# Substitutions in a minibinder against an allene oxide cyclase barrel-like protein

The starting design is a 73-residue minibinder that lays a strand and a helix against its target, an allene oxide cyclase barrel-like domain-containing protein from Streptomycetaceae.

Target sequence: MPSRPCPRSVWRRRGTGLLTAAVLLTGTVSCGRAATSTGDPGCVVLKGLEEKAVGEVTTSLAGTPPQGRSPELGDGSAYVRRLYGSEAEPTATVYGTSHVRRRLPNGHLLGYVDERIEFADGTVSAQGFYDLTAAMAGTSQYVPTIGLTGSFRDKMGRRTFHTVAQGGGFSATIEMCPAGMLK

Starting design: MYVRVKVPKEDENGPTEHVLIIDSKGNISSTEPFEGFDFDEYLDELLGDFDKEEKEFLKKKALEIHKEFKELA

Predicted structure:
């Protein structure tokens, strides 16, 4: 009795035919201008996004078992997360890495993230140092962003994140404006 | 030294996660039983329900790091 069947991807098409045929034509077309989230011309402000993990790869140089340990210098991760607004479908996908780079004099660990955020209409790069110790304690952290393609081209700003105590995951904000507006 | 791959899942009792771990000697452990799979094959099953690009990103990272660990062993 085979307990590990081969790939089941065929039956997990996730309603590809249904989503293609019905949703795009009937549900969302009329909200263009009303859906603009900012008062400033050309800025994109996305607040209160729910960031959910898709999967995570972590590495450690220590030989310690995987459960219940604190981060250490040299620890790394690579991850995929999805950003959700008010729709059931994700607004964006985050492809990222993070590494613990330094211990500061106050004992805090300094991490570095490098993220590519894919929206339907463009790509954003987010990277920088953040205080990992503070982030684990629930303090908001942010890194600068640069628009790479599409609707985000020639825009820059920041990506903010903090852990959500109940319900898991992260709360995220992305604020990006035309480069001339940032002075 | 080890690589841990975590994927959130949901079962009858609510949110849970599937975990796969491989150490630098190639020892594999997981929250689900497996029979005869190597790390690459189990990654394909663990990540099989995800978008192709999401799966390829995570699988690539896991295999790259595992290859480095094998060279240190």
């Amino acid at each position: 009795m085979p307990s590990r069947p081969c790939p089941r991807s065929v039956w997990r098409r996730r309603g590809t035919g249904l989503l293609t045929a019905a949703v795009l034509l009937t549900g969302t077309v009329s909200c263009g201008r009303a859906a603009t989230s900012t008062g400033d011309p050309g800025c994109v402000v996305l607040k209160g996004l729910e960031e959910k993990a898709v999967g995570e790869v972590t590495t450690s140089l220590a030989g310690t078992p995987p459960q219940g340990r604190s981060p250490e210098l040299g620890d790394g991760s690579a991850y995929v997360r999805r950003l959700y607004g008010s729709e059931a479908e994700p607004t964006a996908t985050v492809y990222g890495t993070s590494h613990v780079r330094r211990r500061l004099p106050n004992g805090h660990l300094l991490g570095y993230v490098d993220e590519r955020i894919e929206f339907a209409d463009g790509t954003v790069s987010a990277q920088g140092f953040y205080d990992l110790t503070a982030a684990m304690a629930g303090t908001s952290q942010y890194v600068p962003t640069i628009g790479l393609t599409g609707s985000f081209r020639d825009k820059m700003g920041r990506r903010t994140f903090h852990t959500v105590a109940q319900g898991g995951g992260f709360s995220a904000t992305i604020e990006m404006c035309p480069a001339g507006m940032l002075k | 030294m080890y690589v841990r791959v975590k994927v959130p899942k949901e079962d009858e009792n609510g949110p849970t996660e599937h975990v796969l771990i491989i150490d630098s000697k190639g020892n594999i452990s997981s929250t689900e039983p497996f029979e005869g799979f190597d790390f690459d094959e189990y990654l394909d099953e663990l990540l099989g329900d995800f978008d192709k690009e999401e799966k390829e990103f995570l699988k690539k990272k896991a295999l790259e790091i595992h290859k480095e660990f094998k060279e240190l062993a």

The binder's first strand pairs with a target strand through backbone hydrogen bonds to Glu56, Thr58 and Ser60. Its second helix covers the neighbouring sheet surface, including target Val57, Val80 and Tyr95, and forms salt bridges with target Arg82 and Arg116.

All structures and substitution effects here are computed predictions, not measurements. Each trial is compared with the working design, the best sequence so far.

## Trial 1: E53H

Binder Glu53, in the second helix, touches target Tyr95 and pairs with Arg116, but lies near the target's negatively charged Glu118. What does histidine do here?

Prediction: The modelled interface deteriorates. His53 only grazes Tyr95 and loses the salt bridge, which probably outweighs any relief from repulsion.

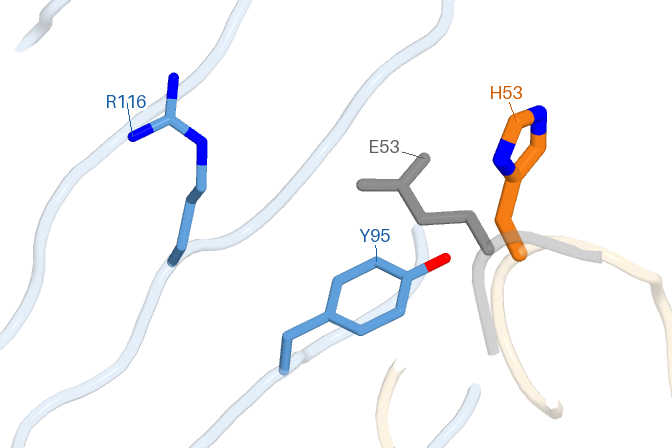
E53H beside target Tyr95 and Arg116, with the old side chain gray, the new one orange and target residues blue. In every panel, a dashed line is a polar contact in that particular model; the discussion ignores those that don't recur across predictions.

## Trial 2: F50L/I65M

Binder Phe50, in a loop, rests on target Val54, while the helix's Ile65 meets target Thr59. How do leucine and methionine compare?

Prediction: The modelled interface improves greatly, and both join the working design. Leu50 keeps the Val54 contact, Met65 reaches target Val57, Thr59 and Ser77, and binder Asp51 gains a salt bridge with target Arg82. Binder Tyr2 also adds a backbone hydrogen bond to Thr59. Flexible methionine may fit the sheet better, but neither substitution can be credited alone.

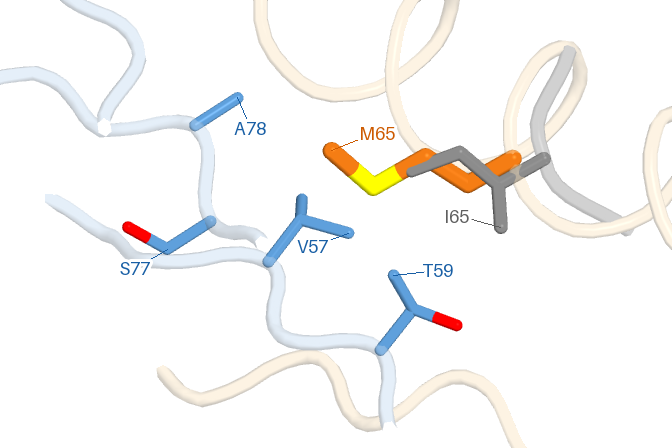
I65M with target Val57, Thr59, Ser77 and Ala78, the old binder laid onto the new pose.

## Trial 3: E32K

Binder Glu32 sits in a loop without lasting target contact. Does reversing its charge matter?

Prediction: The modelled interface is essentially unchanged. Lys32 finds no steady partner either, which likely explains the indifference. Glu32 stays.

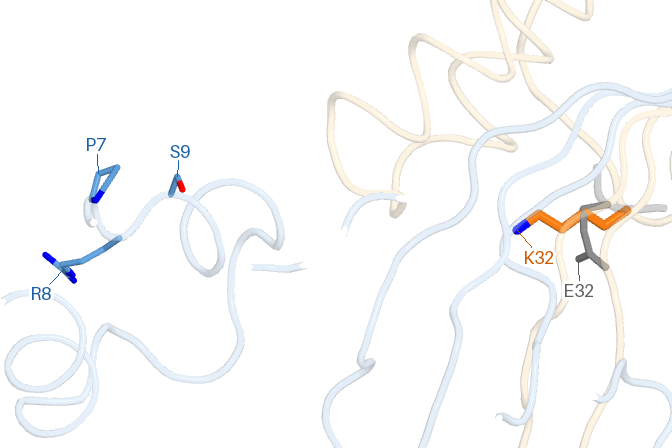
E32K with target Pro7, Arg8 and Ser9.

## Trial 4: F57I

Phe57, on the binder's helix, lies against target Val80 and Tyr95. What happens with isoleucine?

Prediction: The modelled interface deteriorates sharply. Ile57 touches only Tyr95, and binder Glu53 loses its contacts with target Tyr95 and Arg116. The broad ring appears to span a patch that a shorter, branched side chain cannot.

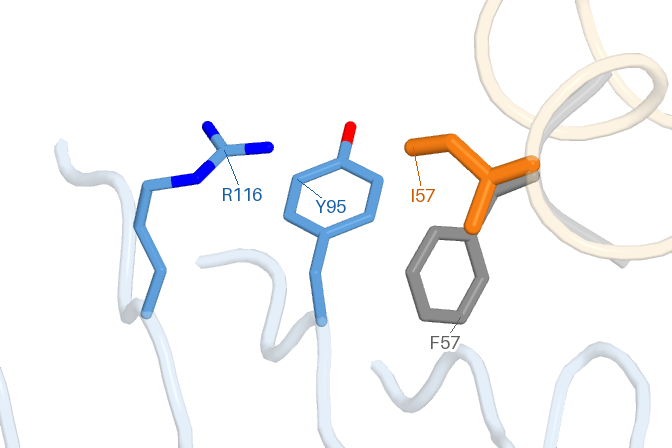
F57I with target Tyr95 and Arg116, the old binder laid onto the new pose.

## Trial 5: V5I

Val5, in the binder's first strand, contacts target Val57. What does isoleucine's extra carbon do?

Prediction: The modelled interface holds steady. Ile5 makes the same contact, suggesting that either branched residue serves. The working design keeps valine.

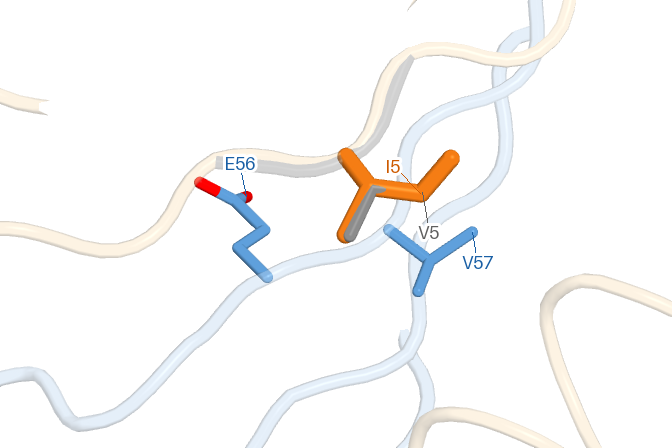
V5I beside target Glu56 and Val57.

## Trial 6: R4F

Binder Arg4 pairs backbone to backbone with target Thr58 and hydrogen-bonds to the backbone of target Pro66. How does phenylalanine fare?

Prediction: The modelled interface deteriorates markedly. Phe4 retains the strand pairing and presses against target Thr58, Ser60, Pro65 and Pro66, but binder Tyr2 loses contacts with target Thr59, Ser60 and Pro65. The new ring may compete with Tyr2 for space.

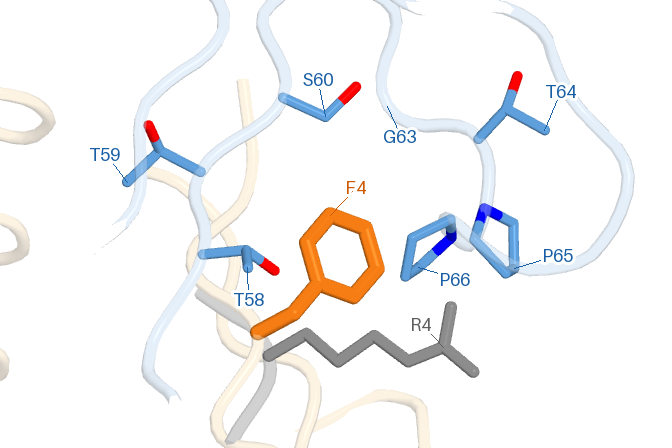
R4F with target Thr58, Ser60, Pro65 and Pro66.

## Trial 7: D51Q/F69T

Asp51, in a binder loop, forms a salt bridge with target Arg82, and Phe69, late in the helix, brushes target Thr59. What follows from glutamine and threonine?

Prediction: Together they make the modelled interface deteriorate substantially. Gln51 hardly reaches Arg82, and Thr69 has no consistent contact. Losing the charge pair is a plausible cause, though the two effects cannot be separated.

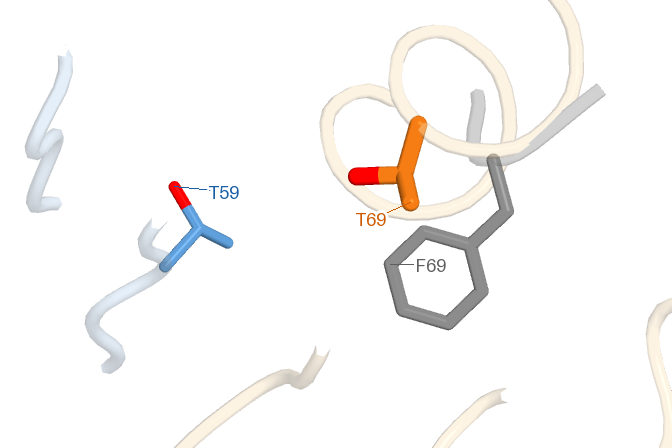
F69T beside target Thr59.

## Trial 8: A62V

Binder Ala62 faces target Val57 from the helix. How does the larger valine compare?

Prediction: The modelled interface deteriorates. Val62 touches the same residue and gains no others. Its branched side chain may crowd the junction, and valine generally suits helices less well than alanine.

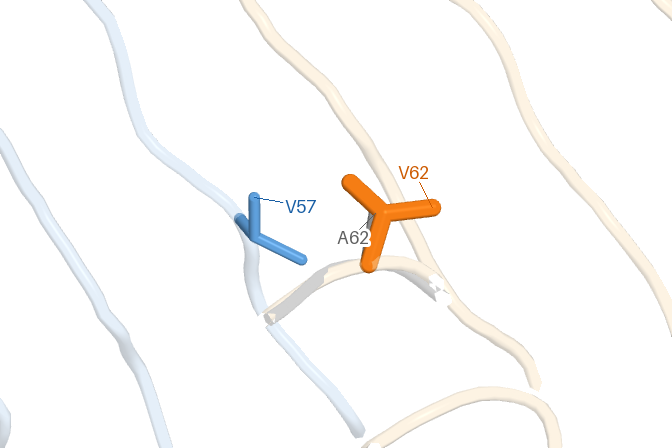
A62V beside target Val57.

## Trial 9: P8I/L58Y

Pro8, in the binder's first strand, covers target Ala53 and Val54, while the helix's Leu58 sits over target Gly55, Tyr79 and Val80. What do isoleucine and tyrosine bring?

Prediction: There is a large deterioration in the modelled interface. Ile8 keeps Ala53 and forms a backbone hydrogen bond with Val54. Tyr58 hydrogen-bonds to the Gly55 backbone but trades Tyr79 and Val80 for target Glu56 and Val57, and binder Leu50 and Asp51 lose their partners. Tyrosine may be too bulky, although either substitution could be responsible.

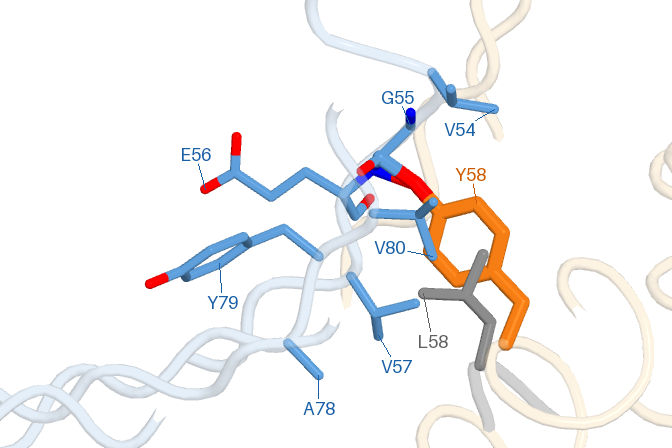
L58Y with target Gly55, Glu56, Val57, Tyr79 and Val80.

## Trial 10: L58R

What if binder Leu58, still over target Gly55, Tyr79 and Val80, changes alone to arginine?

Prediction: The modelled interface deteriorates severely, and the binder can no longer be placed reliably. No new contacts can be read, but a long, charged side chain probably suits this largely nonpolar spot poorly.

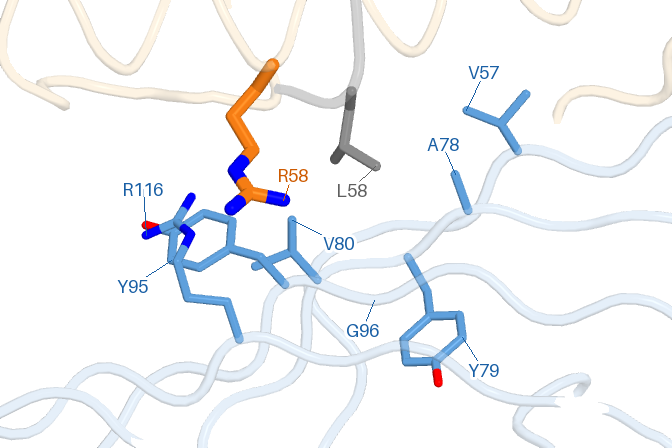
L58R laid onto the earlier design's pose, with target Val57, Ala78, Tyr79, Val80 and Tyr95.

## Trial 11: E54N

Glu54, on the binder's helix, touches target Val54, Val80 and Tyr95 and pairs with Arg82. How does the shorter, neutral asparagine do?

Prediction: Little changes in the modelled interface, so Glu54 stays. Asn54 keeps both valine contacts and hydrogen-bonds to Tyr95, perhaps offsetting the lost salt bridge.

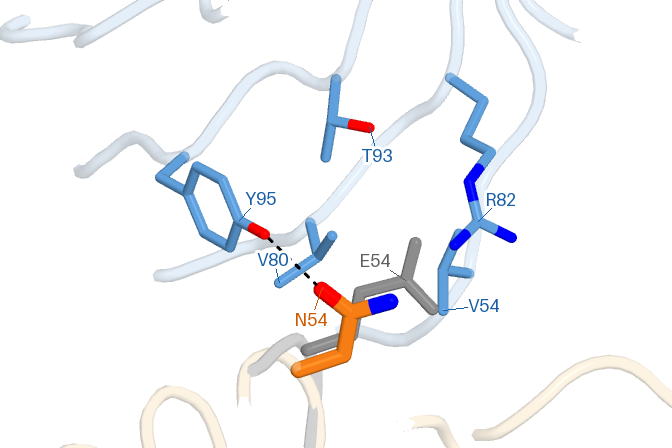
E54N with target Val54, Val80, Arg82, Thr93 and Tyr95.

## Trial 12: R4E

Binder Arg4 hydrogen-bonds to the backbones of target Thr58 and Pro66. What happens when glutamate reverses its charge?

Prediction: The modelled interface improves, and Glu4 enters the working design. The Thr58 pairing remains, while the Pro66 bond and a salt bridge from binder Lys6 to target Glu56 disappear. These contacts do not explain the gain.

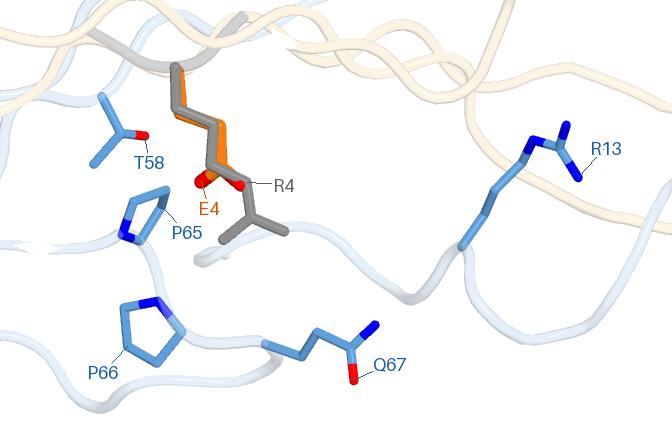
R4E with target Arg13, Thr58, Pro65, Pro66 and Gln67.

## Trial 13: K61N

Lys61, on the binder's helix, leans on target Ala78. Does asparagine make a difference?

Prediction: The modelled interface stays about level, and Lys61 is retained. Asn61 also touches Ala78, so the contact seems not to need a positive charge.

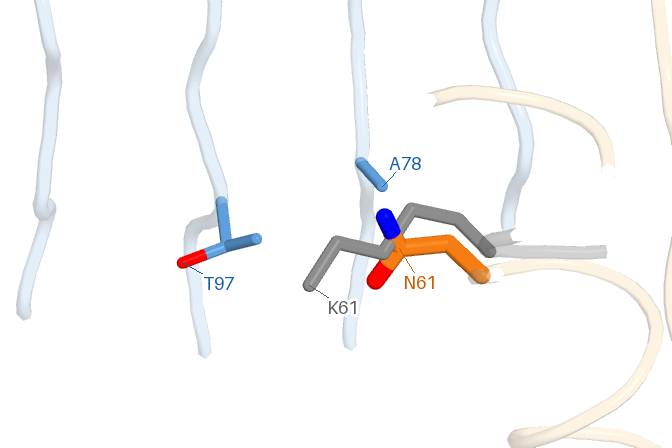
K61N beside target Ala78 and Thr97.

## Trial 14: E32Q

The binder's loop residue Glu32 still lacks a regular target partner. What does neutral glutamine do?

Prediction: No appreciable change appears in the modelled interface, and glutamate remains. Like lysine, Gln32 makes no persistent contact, consistent with a position outside the interface.

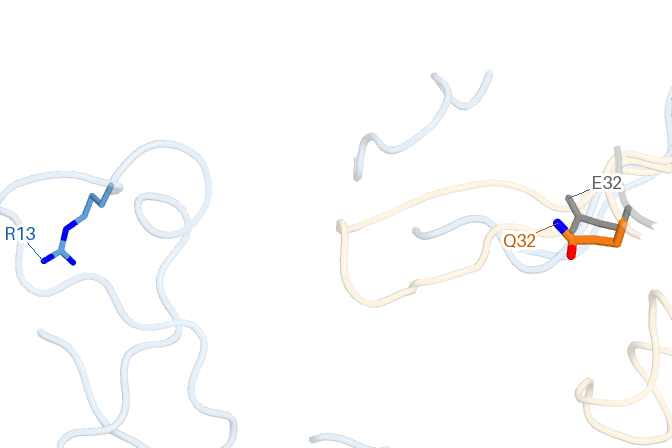
E32Q with target Arg13.

## Trial 15: F69I

In the current working design, binder Phe69 rests on target Thr59, Ser60 and Leu61. How does isoleucine compare?

Prediction: The modelled interface improves, and Ile69 is kept. It only skims Thr59 and Leu61, while binder Met65 gains target Thr58 and gives up Ala78. A smaller hydrophobic residue may let the helix settle differently, though the contacts offer no firm explanation.

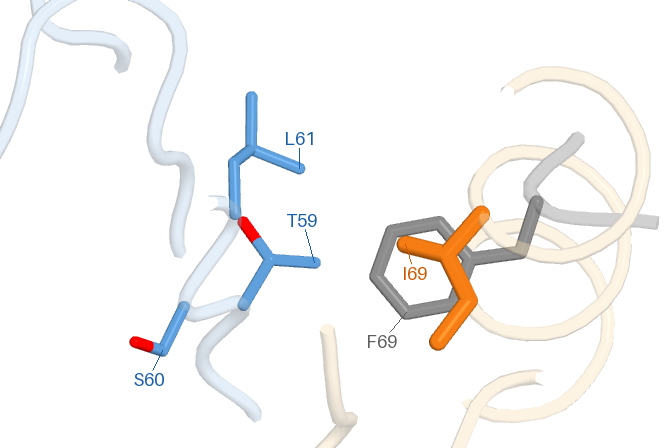
F69I beside target Thr59, Ser60 and Leu61.

## The design with R4E/F50L/I65M/F69I

The best design of the series carries these four substitutions. Its modelled interface is confidently predicted and greatly improved over the start.

Final design: MYVEVKVPKEDENGPTEHVLIIDSKGNISSTEPFEGFDFDEYLDELLGDLDKEEKEFLKKKALEMHKEIKELA

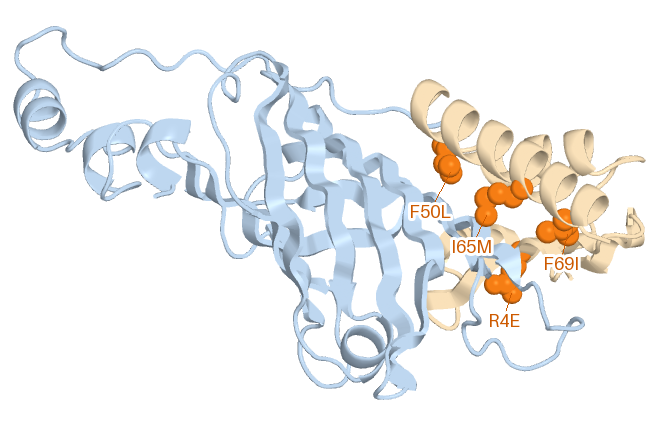
The whole final complex, with the target pale blue, the binder pale orange and side chains that differ from the start as orange spheres.

## What this target wants from a binder

The predictions favor a strand paired with target Glu56, Thr58 and Ser60 through the backbones of binder positions 6, 4 and 2. Glutamate is preferred at 4, where phenylalanine appears to displace Tyr2. Position 5 accepts valine or isoleucine.

Along the binder's helix, they favor hydrophobic side chains sized to the sheet: Phe57 over target Val80 and Tyr95, Leu58 over target Gly55, and small Ala62 against target Val57. Isoleucine is preferred to phenylalanine at binder position 69, and Met65 is supported jointly with the loop's Leu50.

Acidic binder residues facing target Arg116 and Arg82 also look useful, with clearer evidence for Glu53 than for Asp51. Binder positions 32, 54 and 61 tolerate the polar replacements tried. The changes to avoid are isoleucine at 57, arginine at 58, valine at 62, histidine at 53 and phenylalanine at 4, along with the pairs D51Q/F69T and P8I/L58Y.